# Mutations in an antibody Fv designed against a HicA family toxin

The target was a bacterial HicA family toxin of a type II toxin-antitoxin system.

Target sequence: MKLPRDLSGTEVARRLARHYGYRVTRTRGSHMTVTLTARGEDHQVTVPRHRDVRIGTLNAIIADVAAFLGLPKQAVCDTLFG

Starting Fv, numbered sequentially along each chain: VH: EVQLVESGGGLVQPGGSLRLSCAASGFTFSYYFMSWVRQAPGKGLEWVSVIWFGGDTNYADSVKGRFTISRHNSKNTLYLQMNSLRAEDTAVYYCARGISYFEVWGQGTTVTVSS VL: DIVMTQSPSFLSASVGDRVTITCRASQGIFLNLAWYQQKPGKAPKLLIYAADELESGVPSRFSGSGSGTEFTLTISSLQPEDFATYYCQQAYDQQKLTFGQGTKLEIK

The two are predicted to dock like this:
């Protein structure tokens, strides 16, 4: 699985919003939180607003999103970045 | 090319039932939320229902208990079973890809509920 | 419910004009707003998502702005093909998405 380098947290949030409907629910200081509500629970992803997300952190976000959605991790990667 | 094509609309009496279908092509159907959005004649847009890839659903209050959204992922088809139809359900029904933002829409299929 | 109120409901303008349509939410929705264009007899088309992000393939004369409760769609130089009805939609309450009542744009 190849992940983009140099992707800002705002860009990660934008792709999650565009493809999976994560909505902005908090903006505090240098971070923002996007949330998807389903099955009676909220799934939150917090990203830096103005700096790039490290590859390891991006990989963890994708795994976390995939687990919540019930999709293969590769499917989420393909949708967000393919 | 990404396409959504609705079918199954028609004229039905109040209290009747109708099943809409939406054929999807050009994308991996099982990876996307699918929704129904409707538009009454001369009126604005109204969200109806959404279904997750694994079958979880949510409905607008106006249709809850009467409409059932479903999907058959191997057939790339979305369904809307409409029961106990009322005059106010008269609308063009659109199949749409997405849950919060509807980036792909079908052409719509018209449902008319009239005596 | 989050009520979305568009202004104006009807607008007449000439080719080349700058056109502005506003949308107000009854509560704060952060950036969670979309704009759609709908031509007579056609399905809606997504123009703007997340308040100011231009959807792929949408002409650059369209732009969106705003946050919180007040949002604006702008067409910088109106073209004949822009005759349509425009809808805003809040994407904040995923259990009950709501649309504005629409703005019908006619070309003089």
């Amino acid at each position: 699985m190849k992940l983009p380098r140099d992707l800002s947290g705002t860009e990660v949030a934008r792709r999650l919003a565009r493809h999976y409907g994560y909505r902005v629910t908090r903006t505090r200081g240098s971070h923002m939180t996007v949330t998807l509500t389903a099955r009676g629970e909220d799934h939150q992803v917090t990203v830096p607003r103005h700096r790039d997300v490290r590859i390891g952190t991006l990989n963890a976000i994708i795994a976390d999103v995939a687990a919540f959605l019930g999709l293969p991790k590769q499917a989420v990667c393909d949708t967000l970045f393919g | 090319e990404v396409q959504l094509v609705e079918s199954g609309g028609g004229l039905v009496q109040p209290g009747g039932s109708l099943r809409l279908s939406c054929a999807a092509s050009g994308f991996t159907f099982s990876y996307y939320f699918m929704s129904w959005v409707r538009q009454a004649p001369g009126k604005g847009l109204e969200w109806v229902s959404v279904i997750w890839f694994g079958g979880d659903t949510n409905y607008a209050d106006s249709v809850k208990g009467r409409f059932t959204i479903s999907r058959h992922n191997s057939k790339n088809t979305l369904y809307l079973q409409m029961n106990s139809l009322r005059a106010e359900d008269t609308a063009v029904y659109y199949c749409a890809r997405g849950i919060s933002y509807f980036e792909v829409w079908g052409q719509g299929t018209t449902v008319t509920v009239s005596s | 419910d989050i009520v979305m109120t568009q202004s104006p409901s009807f607008l007449s303008a000439s080719v080349g004009d700058r056109v502005t349509i506003t949308c107000r939410a009854s509560q704060g929705i952060f950036l969670n707003l979309a704009w759609y264009q709908q031509k007579p007899g056609k399905a809606p088309k997504l123009l703007i998502y997340a308040a100011d992000e231009l959807e792929s393939g949408v002409p650059s004369r369209f732009s969106g702005s705003g946050s919180g409760t007040e949002f604006t769609l702008t067409i910088s130089s109106l073209q004949p093909e822009d005759f349509a009805t425009y809808y805003c939609q809040q994407a904040y309450d995923q259990q009950k998405l709501t649309f504005g009542q629409g703005t019908k744009l006619e070309i003089k």

All structures and outcomes described here were predicted by a model, and none was measured experimentally.

## Variant 1: heavy-chain I99N/Y101Q and light-chain Y92F

This triple mutant ranked worse than the starting design and was discarded. Heavy-chain N99 gained a hydrogen bond to the backbone of target Y20, and Y101Q exchanged packing against target A17 for hydrogen bonds to the A17 and R18 backbone. Light-chain F92 retained the tyrosine's contacts with target R23. The new bonds apparently did not offset lost packing, including that of light-chain F30 against target V24 and R26.

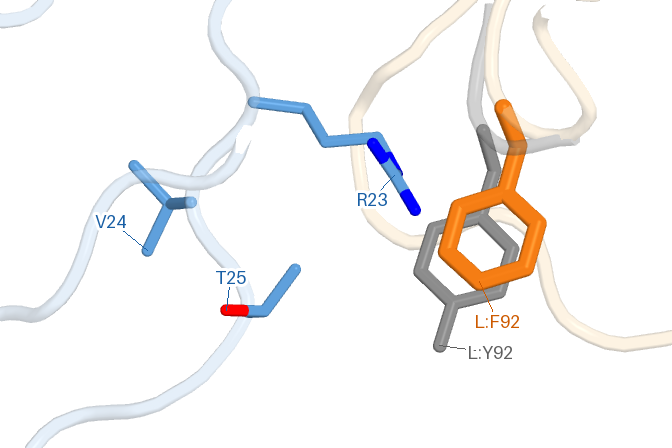
Light-chain Y92F beside target R23, V24 and T25, with the old side chain gray, the new one orange and target residues blue. Throughout, dashed lines are the polar contacts of just the one model drawn; a bond that most other predictions lack is treated as absent in the text.

## Variant 2: heavy-chain S100T and light-chain Y49P/Y92R

The starting design stayed ahead, as this combination ranked worse. Heavy-chain T100 touched target G21 but lacked the serine's hydrogen bond to its backbone. Light-chain P49 hardly reached target R18, against which the tyrosine had rested. Light-chain R92 kept its backbone hydrogen bond to target R23 but brought two positive side chains together, a probable source of repulsion.

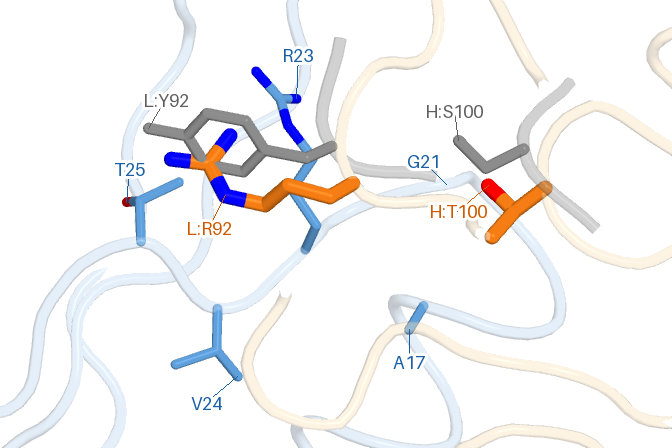
Light-chain Y92R and heavy-chain S100T with target G21, R23 and T25.

## Variant 3: heavy-chain F33D/F53Y/D56K and light-chain Y49R

These mutations ranked far worse and were rejected. The Fv could not be placed reliably, so only the former contacts offered clues. Heavy-chain F33 and F53 had covered a hydrophobic patch formed by target Y20, L69 and L71, and both became more polar. Positive residues replaced heavy-chain D56, the salt-bridge partner of target R39, and light-chain Y49, which had contacted target R18.

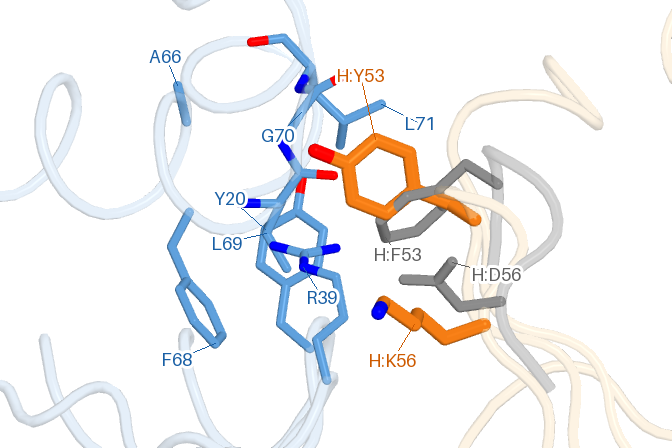
Heavy-chain F53Y/D56K, laid onto the earlier design's pose, near target Y20, R39, L69 and L71.

## Variant 4: heavy-chain D56N and light-chain Y49R

The pair ranked far worse than the starting design, which was retained. Again, no dependable binding mode emerged. Like variant 3, it removed the acid facing target R39 and put an arginine at the position facing target R18. Poor charge complementarity was a plausible cause, although neither mutation was tested alone.

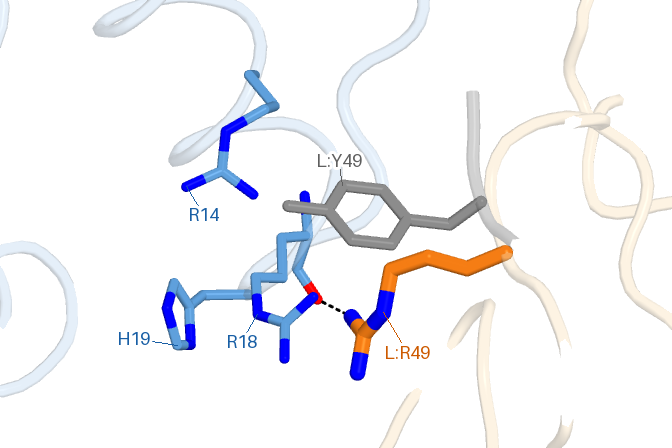
Light-chain Y49R with target R14, R18 and H19.

## Variant 5: heavy-chain W52F and light-chain L31E

This double mutant ranked better and became the best design so far. Heavy-chain W52 had spanned target L36, A38, R39, F68 and L69, whereas the smaller phenylalanine kept only A38. Light-chain E31 reached target V24, where leucine had made no stable contact, and light-chain Y92 gained target T25. Broader contact at heavy-chain position 52 thus did not guarantee a better rank.

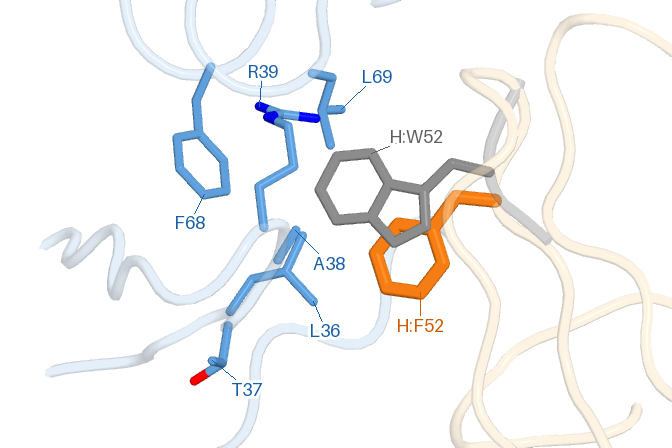
Heavy-chain W52F with target L36, A38, R39, F68 and L69.

## Variant 6: light-chain Y92E/Q94R

Y92E/Q94R ranked far worse than variant 5 and was dropped. No reliable complex was predicted. Both original residues had formed hydrogen bonds with target R23, and light-chain Q94 had also bonded to the backbone of target G21. An arginine replacing that glutamine may have disrupted this network and repelled target R23, while Y92E removed the ring lying against target T25.

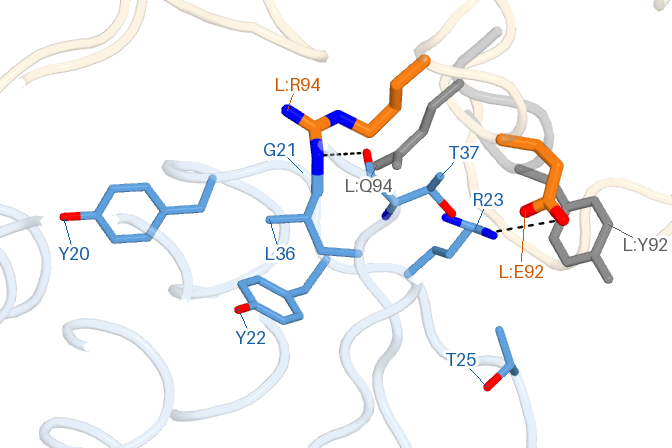
Light-chain Y92E/Q94R with target G21, R23, T25 and T37.

## Variant 7: heavy-chain F53P/E103D and light-chain Y92F

The design ranked better with these mutations, and all three were carried forward. Of target Y20, L69 and L71, heavy-chain P53 retained only L71, but heavy-chain F33 picked up the L69 contact. Heavy-chain D103 formed a salt bridge with target R18, which the glutamate had merely touched in variant 5. Light-chain F92 preserved the backbone hydrogen bond to target R23 and the contact with T25, suggesting that the tyrosine hydroxyl was dispensable.

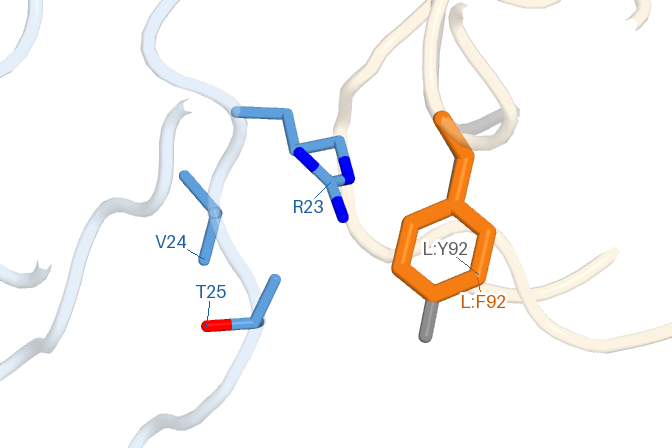
Light-chain Y92F alongside target R23, V24 and T25.

## Variant 8: heavy-chain D56W/I99H and light-chain F30N/A91W

Compared with variant 7, this set ranked worse and was not kept. Heavy-chain W56 lay against target A38 and R39 without the salt bridge, and heavy-chain position 99 stayed peripheral. Light-chain W91 gained packing with target G21 and R23, but light-chain N30 lost V24, T25 and R26. A salt bridge present in variant 7, between light-chain E31 and target R14, also disappeared. The added aromatic surface seemed insufficient to cover these losses.

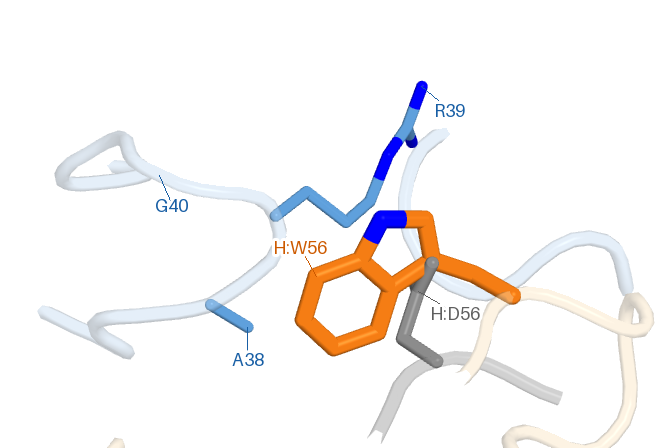
Heavy-chain D56W with target A38, R39 and G40.

## Variant 9: heavy-chain I99L and light-chain F30I/E31D

Although chemically modest, these mutations ranked far worse, leaving variant 7 in place. Light-chain I30 only grazed the target strand that the phenylalanine had covered from V24 to R26, and the shorter light-chain D31 lost target R14 and V24. Light-chain N32 also lost its hydrogen bond to the target V24 backbone. Heavy-chain I99L changed little, so disengagement of the light-chain loop was the likelier cause.

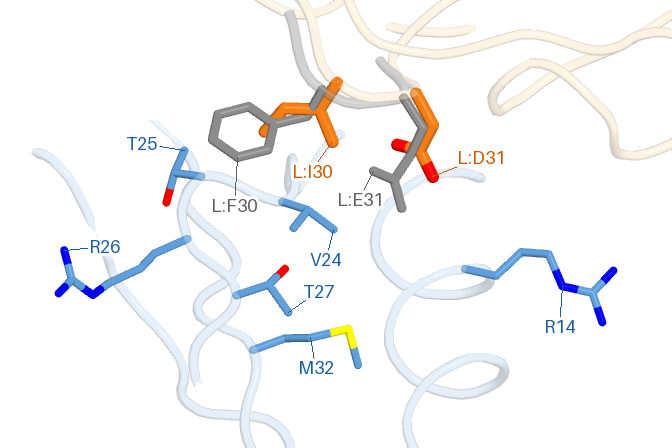
Light-chain F30I/E31D with target R14, V24, T25 and R26.

## Variant 10: heavy-chain Y32H/F33I/G54A/I99L

This variant ranked better and replaced variant 7 as the best design so far. Heavy-chain I33 maintained contact with target Y20 but gave up L69. The other three positions made only glancing contacts before and after, so the interface did not explain the gain. The presence of I99L here supported attributing the decline of variant 9 to its light-chain mutations.

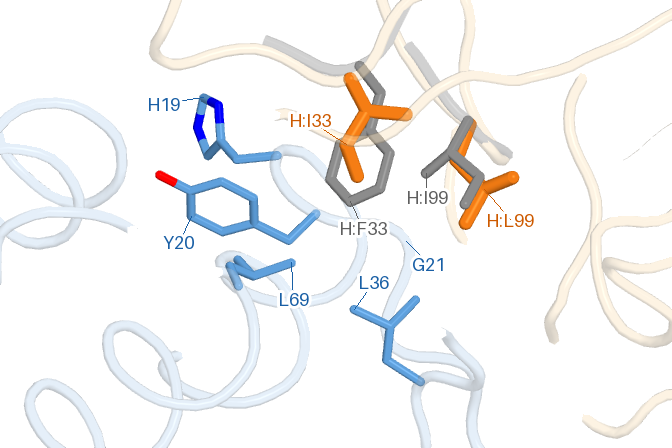
Heavy-chain F33I/I99L with target Y20, G21, L36 and L69.

## Variant 11: heavy-chain H32Y/I33A/F52W

H32Y/I33A/F52W ranked far worse than variant 10 and was set aside. Heavy-chain Y32 gained packing against target T79, but heavy-chain A33 appeared too short to reach target Y20. The restored tryptophan kept target L36 and lost A38. Across the interface, light-chain E31 and D52 both lost salt bridges with target R14, suggesting that the Fv had shifted.

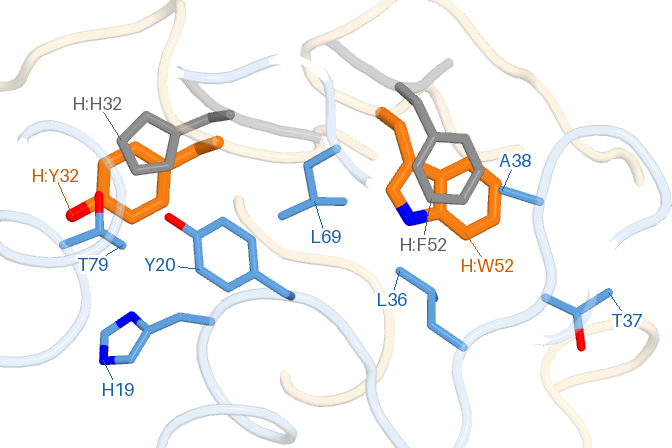
Heavy-chain H32Y/F52W with target Y20, L36, A38 and T79.

## Variant 12: heavy-chain F52W and light-chain F30M/N32I

With these mutations the design ranked far worse, and variant 10 was retained. Heavy-chain W52 left target L36 and A38, only brushing R39 and L69. Light-chain M30 contacted target T25 alone, and light-chain I32 kept target R23 but had no side-chain amide to bond with the V24 backbone. Contacts with target Y20 and R14 were lost too, so the disturbance extended beyond the mutated sites.

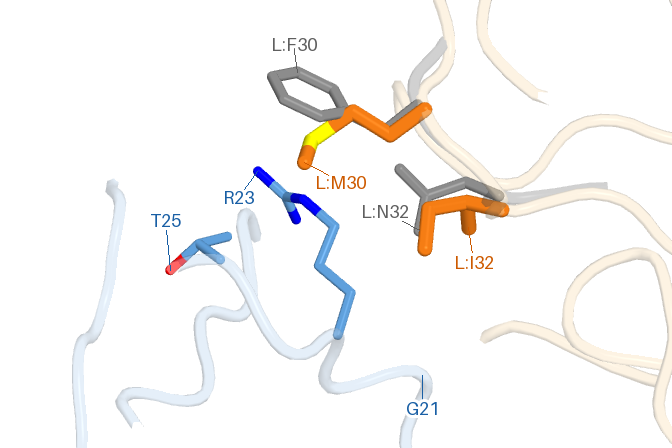
Light-chain F30M/N32I near target G21, R23 and T25, with the old binder laid onto the new pose.

## Variant 13: heavy-chain N58D/S100G and light-chain K96S

This combination ranked better and was adopted. None of the new residues contacted the target consistently, and of the old ones only heavy-chain S100 had grazed it, at G21. Light-chain Q94 moved a hydrogen bond from the backbone of target G21 to that of T37 and settled against that threonine. N58D and K96S both made the Fv more negative, which may have suited the arginine-rich site, although direct contacts gave no clear explanation.

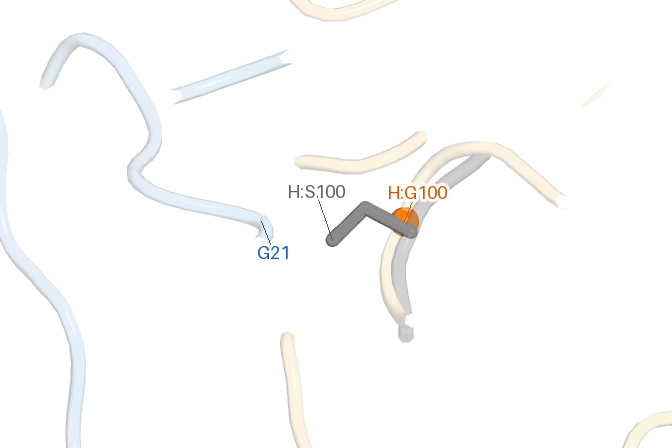
Heavy-chain S100G beside target G21.

## Variant 14: heavy-chain F52W/P53F/D103E and light-chain F30Y

Three heavy-chain reversions combined with F30Y ranked far worse than variant 13 and were discarded. Heavy-chain W52 kept target A38 but lost L36 and L69. However, heavy-chain F53 regained target Y20 and L69, heavy-chain E103 preserved the salt bridge with target R18, and light-chain Y30 traded target T27 for a hydrogen bond to the T25 backbone. These contacts did not account for so large a decline, though every variant restoring the tryptophan had ranked far worse.

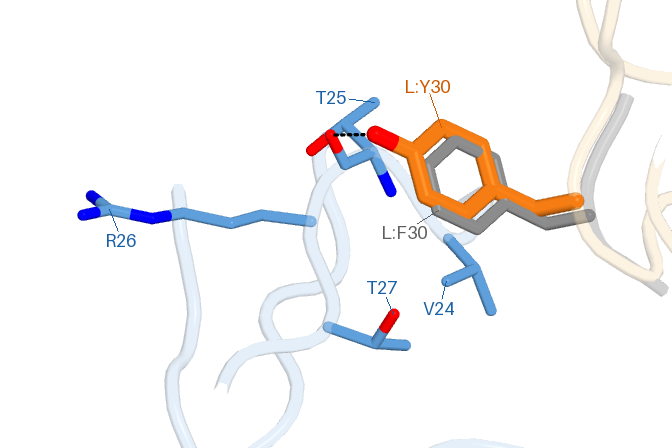
Light-chain F30Y with target V24, T25, R26 and T27.

## Variant 15: heavy-chain D103Y and light-chain F30E/E31D/Q94D

These four mutations ranked worse, so variant 13 stayed. Light-chain D94 gained a salt bridge with target R23 and a further hydrogen bond to T37. However, D103Y and E31D removed salt bridges with target R18 and R14, respectively, and light-chain E30 retained only V24 of the target strand. The placement of acidic residues appeared to matter more than their number.

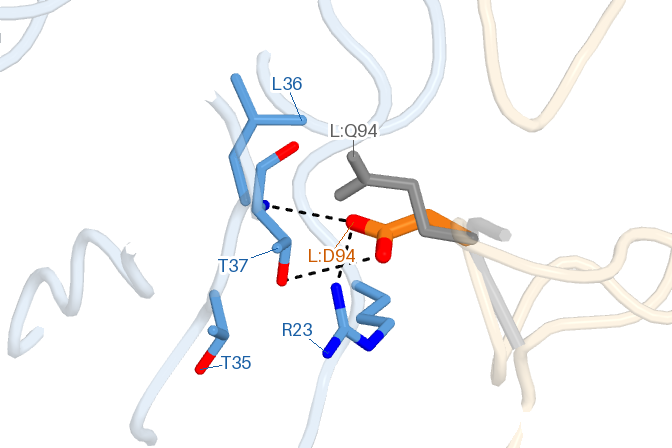
Light-chain Q94D with target R23, T35, L36 and T37.

## Variant 16: heavy-chain P53L/A54L/D56L and light-chain N32G

This set ranked far worse than the best design so far and was rejected. Heavy-chain L53 and L54 extended packing across target L69 to L71, but heavy-chain L56 could not form the salt bridge with target R39. Light-chain G32 lost target R23 and V24, including the hydrogen bond, and light-chain E31 lost its salt bridge with target R14. Extra hydrophobic contact apparently could not replace these polar interactions.

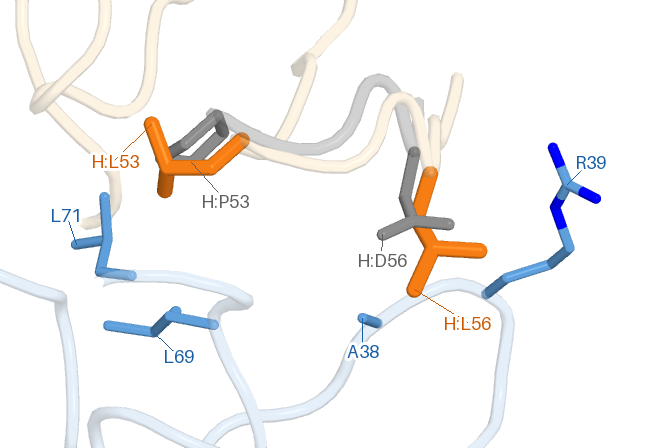
Heavy-chain P53L/D56L with target A38, R39, L69 and L71.

## Final design: heavy-chain Y32H/F33I/W52F/F53P/G54A/N58D/I99L/S100G/E103D and light-chain L31E/Y92F/K96S

Variant 13 was the best overall. It ranked far better than the starting design, and its interface was predicted with confidence.

Final sequence: VH: EVQLVESGGGLVQPGGSLRLSCAASGFTFSYHIMSWVRQAPGKGLEWVSVIFPAGDTDYADSVKGRFTISRHNSKNTLYLQMNSLRAEDTAVYYCARGLGYFDVWGQGTTVTVSS VL: DIVMTQSPSFLSASVGDRVTITCRASQGIFENLAWYQQKPGKAPKLLIYAADELESGVPSRFSGSGSGTEFTLTISSLQPEDFATYYCQQAFDQQSLTFGQGTKLEIK

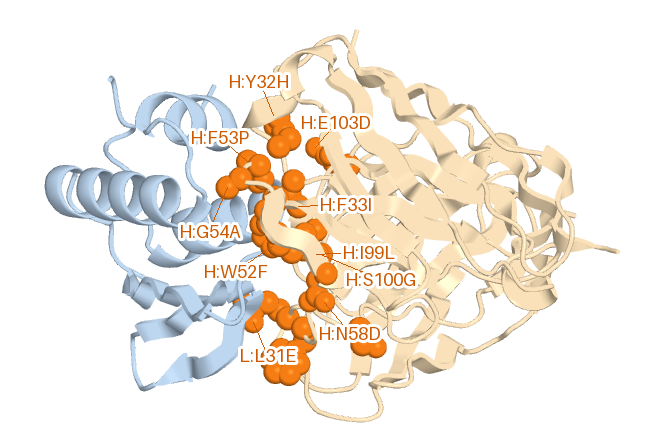
The final complex, with the target pale blue, the Fv pale orange and side chains differing from the start as orange spheres.

The predictions favored acidic side chains facing the target's arginines: light-chain E31, D52 and E53 at R14, heavy-chain D103 and light-chain E55 at R18, and heavy-chain D56 at R39. Along the target strand from R23 to T27, they favored phenylalanines at light-chain positions 30 and 92, with hydrogen-bonding amides at 32 and 94. The hydrophobic target surface around Y20, L36, A38, L69 and L71 suited the moderately sized nonpolar heavy-chain residues I33, F52 and P53.

Because mutations were always combined, individual preferences remained inferences. The predictions disfavored positive residues facing the target's arginines, tryptophan at heavy-chain position 52, alanine or aspartate at heavy-chain position 33, and shortening light-chain E31 to aspartate. They consistently favored keeping heavy-chain D56 and light-chain F30, N32 and Y49, since every variant that replaced one of them ranked worse or far worse.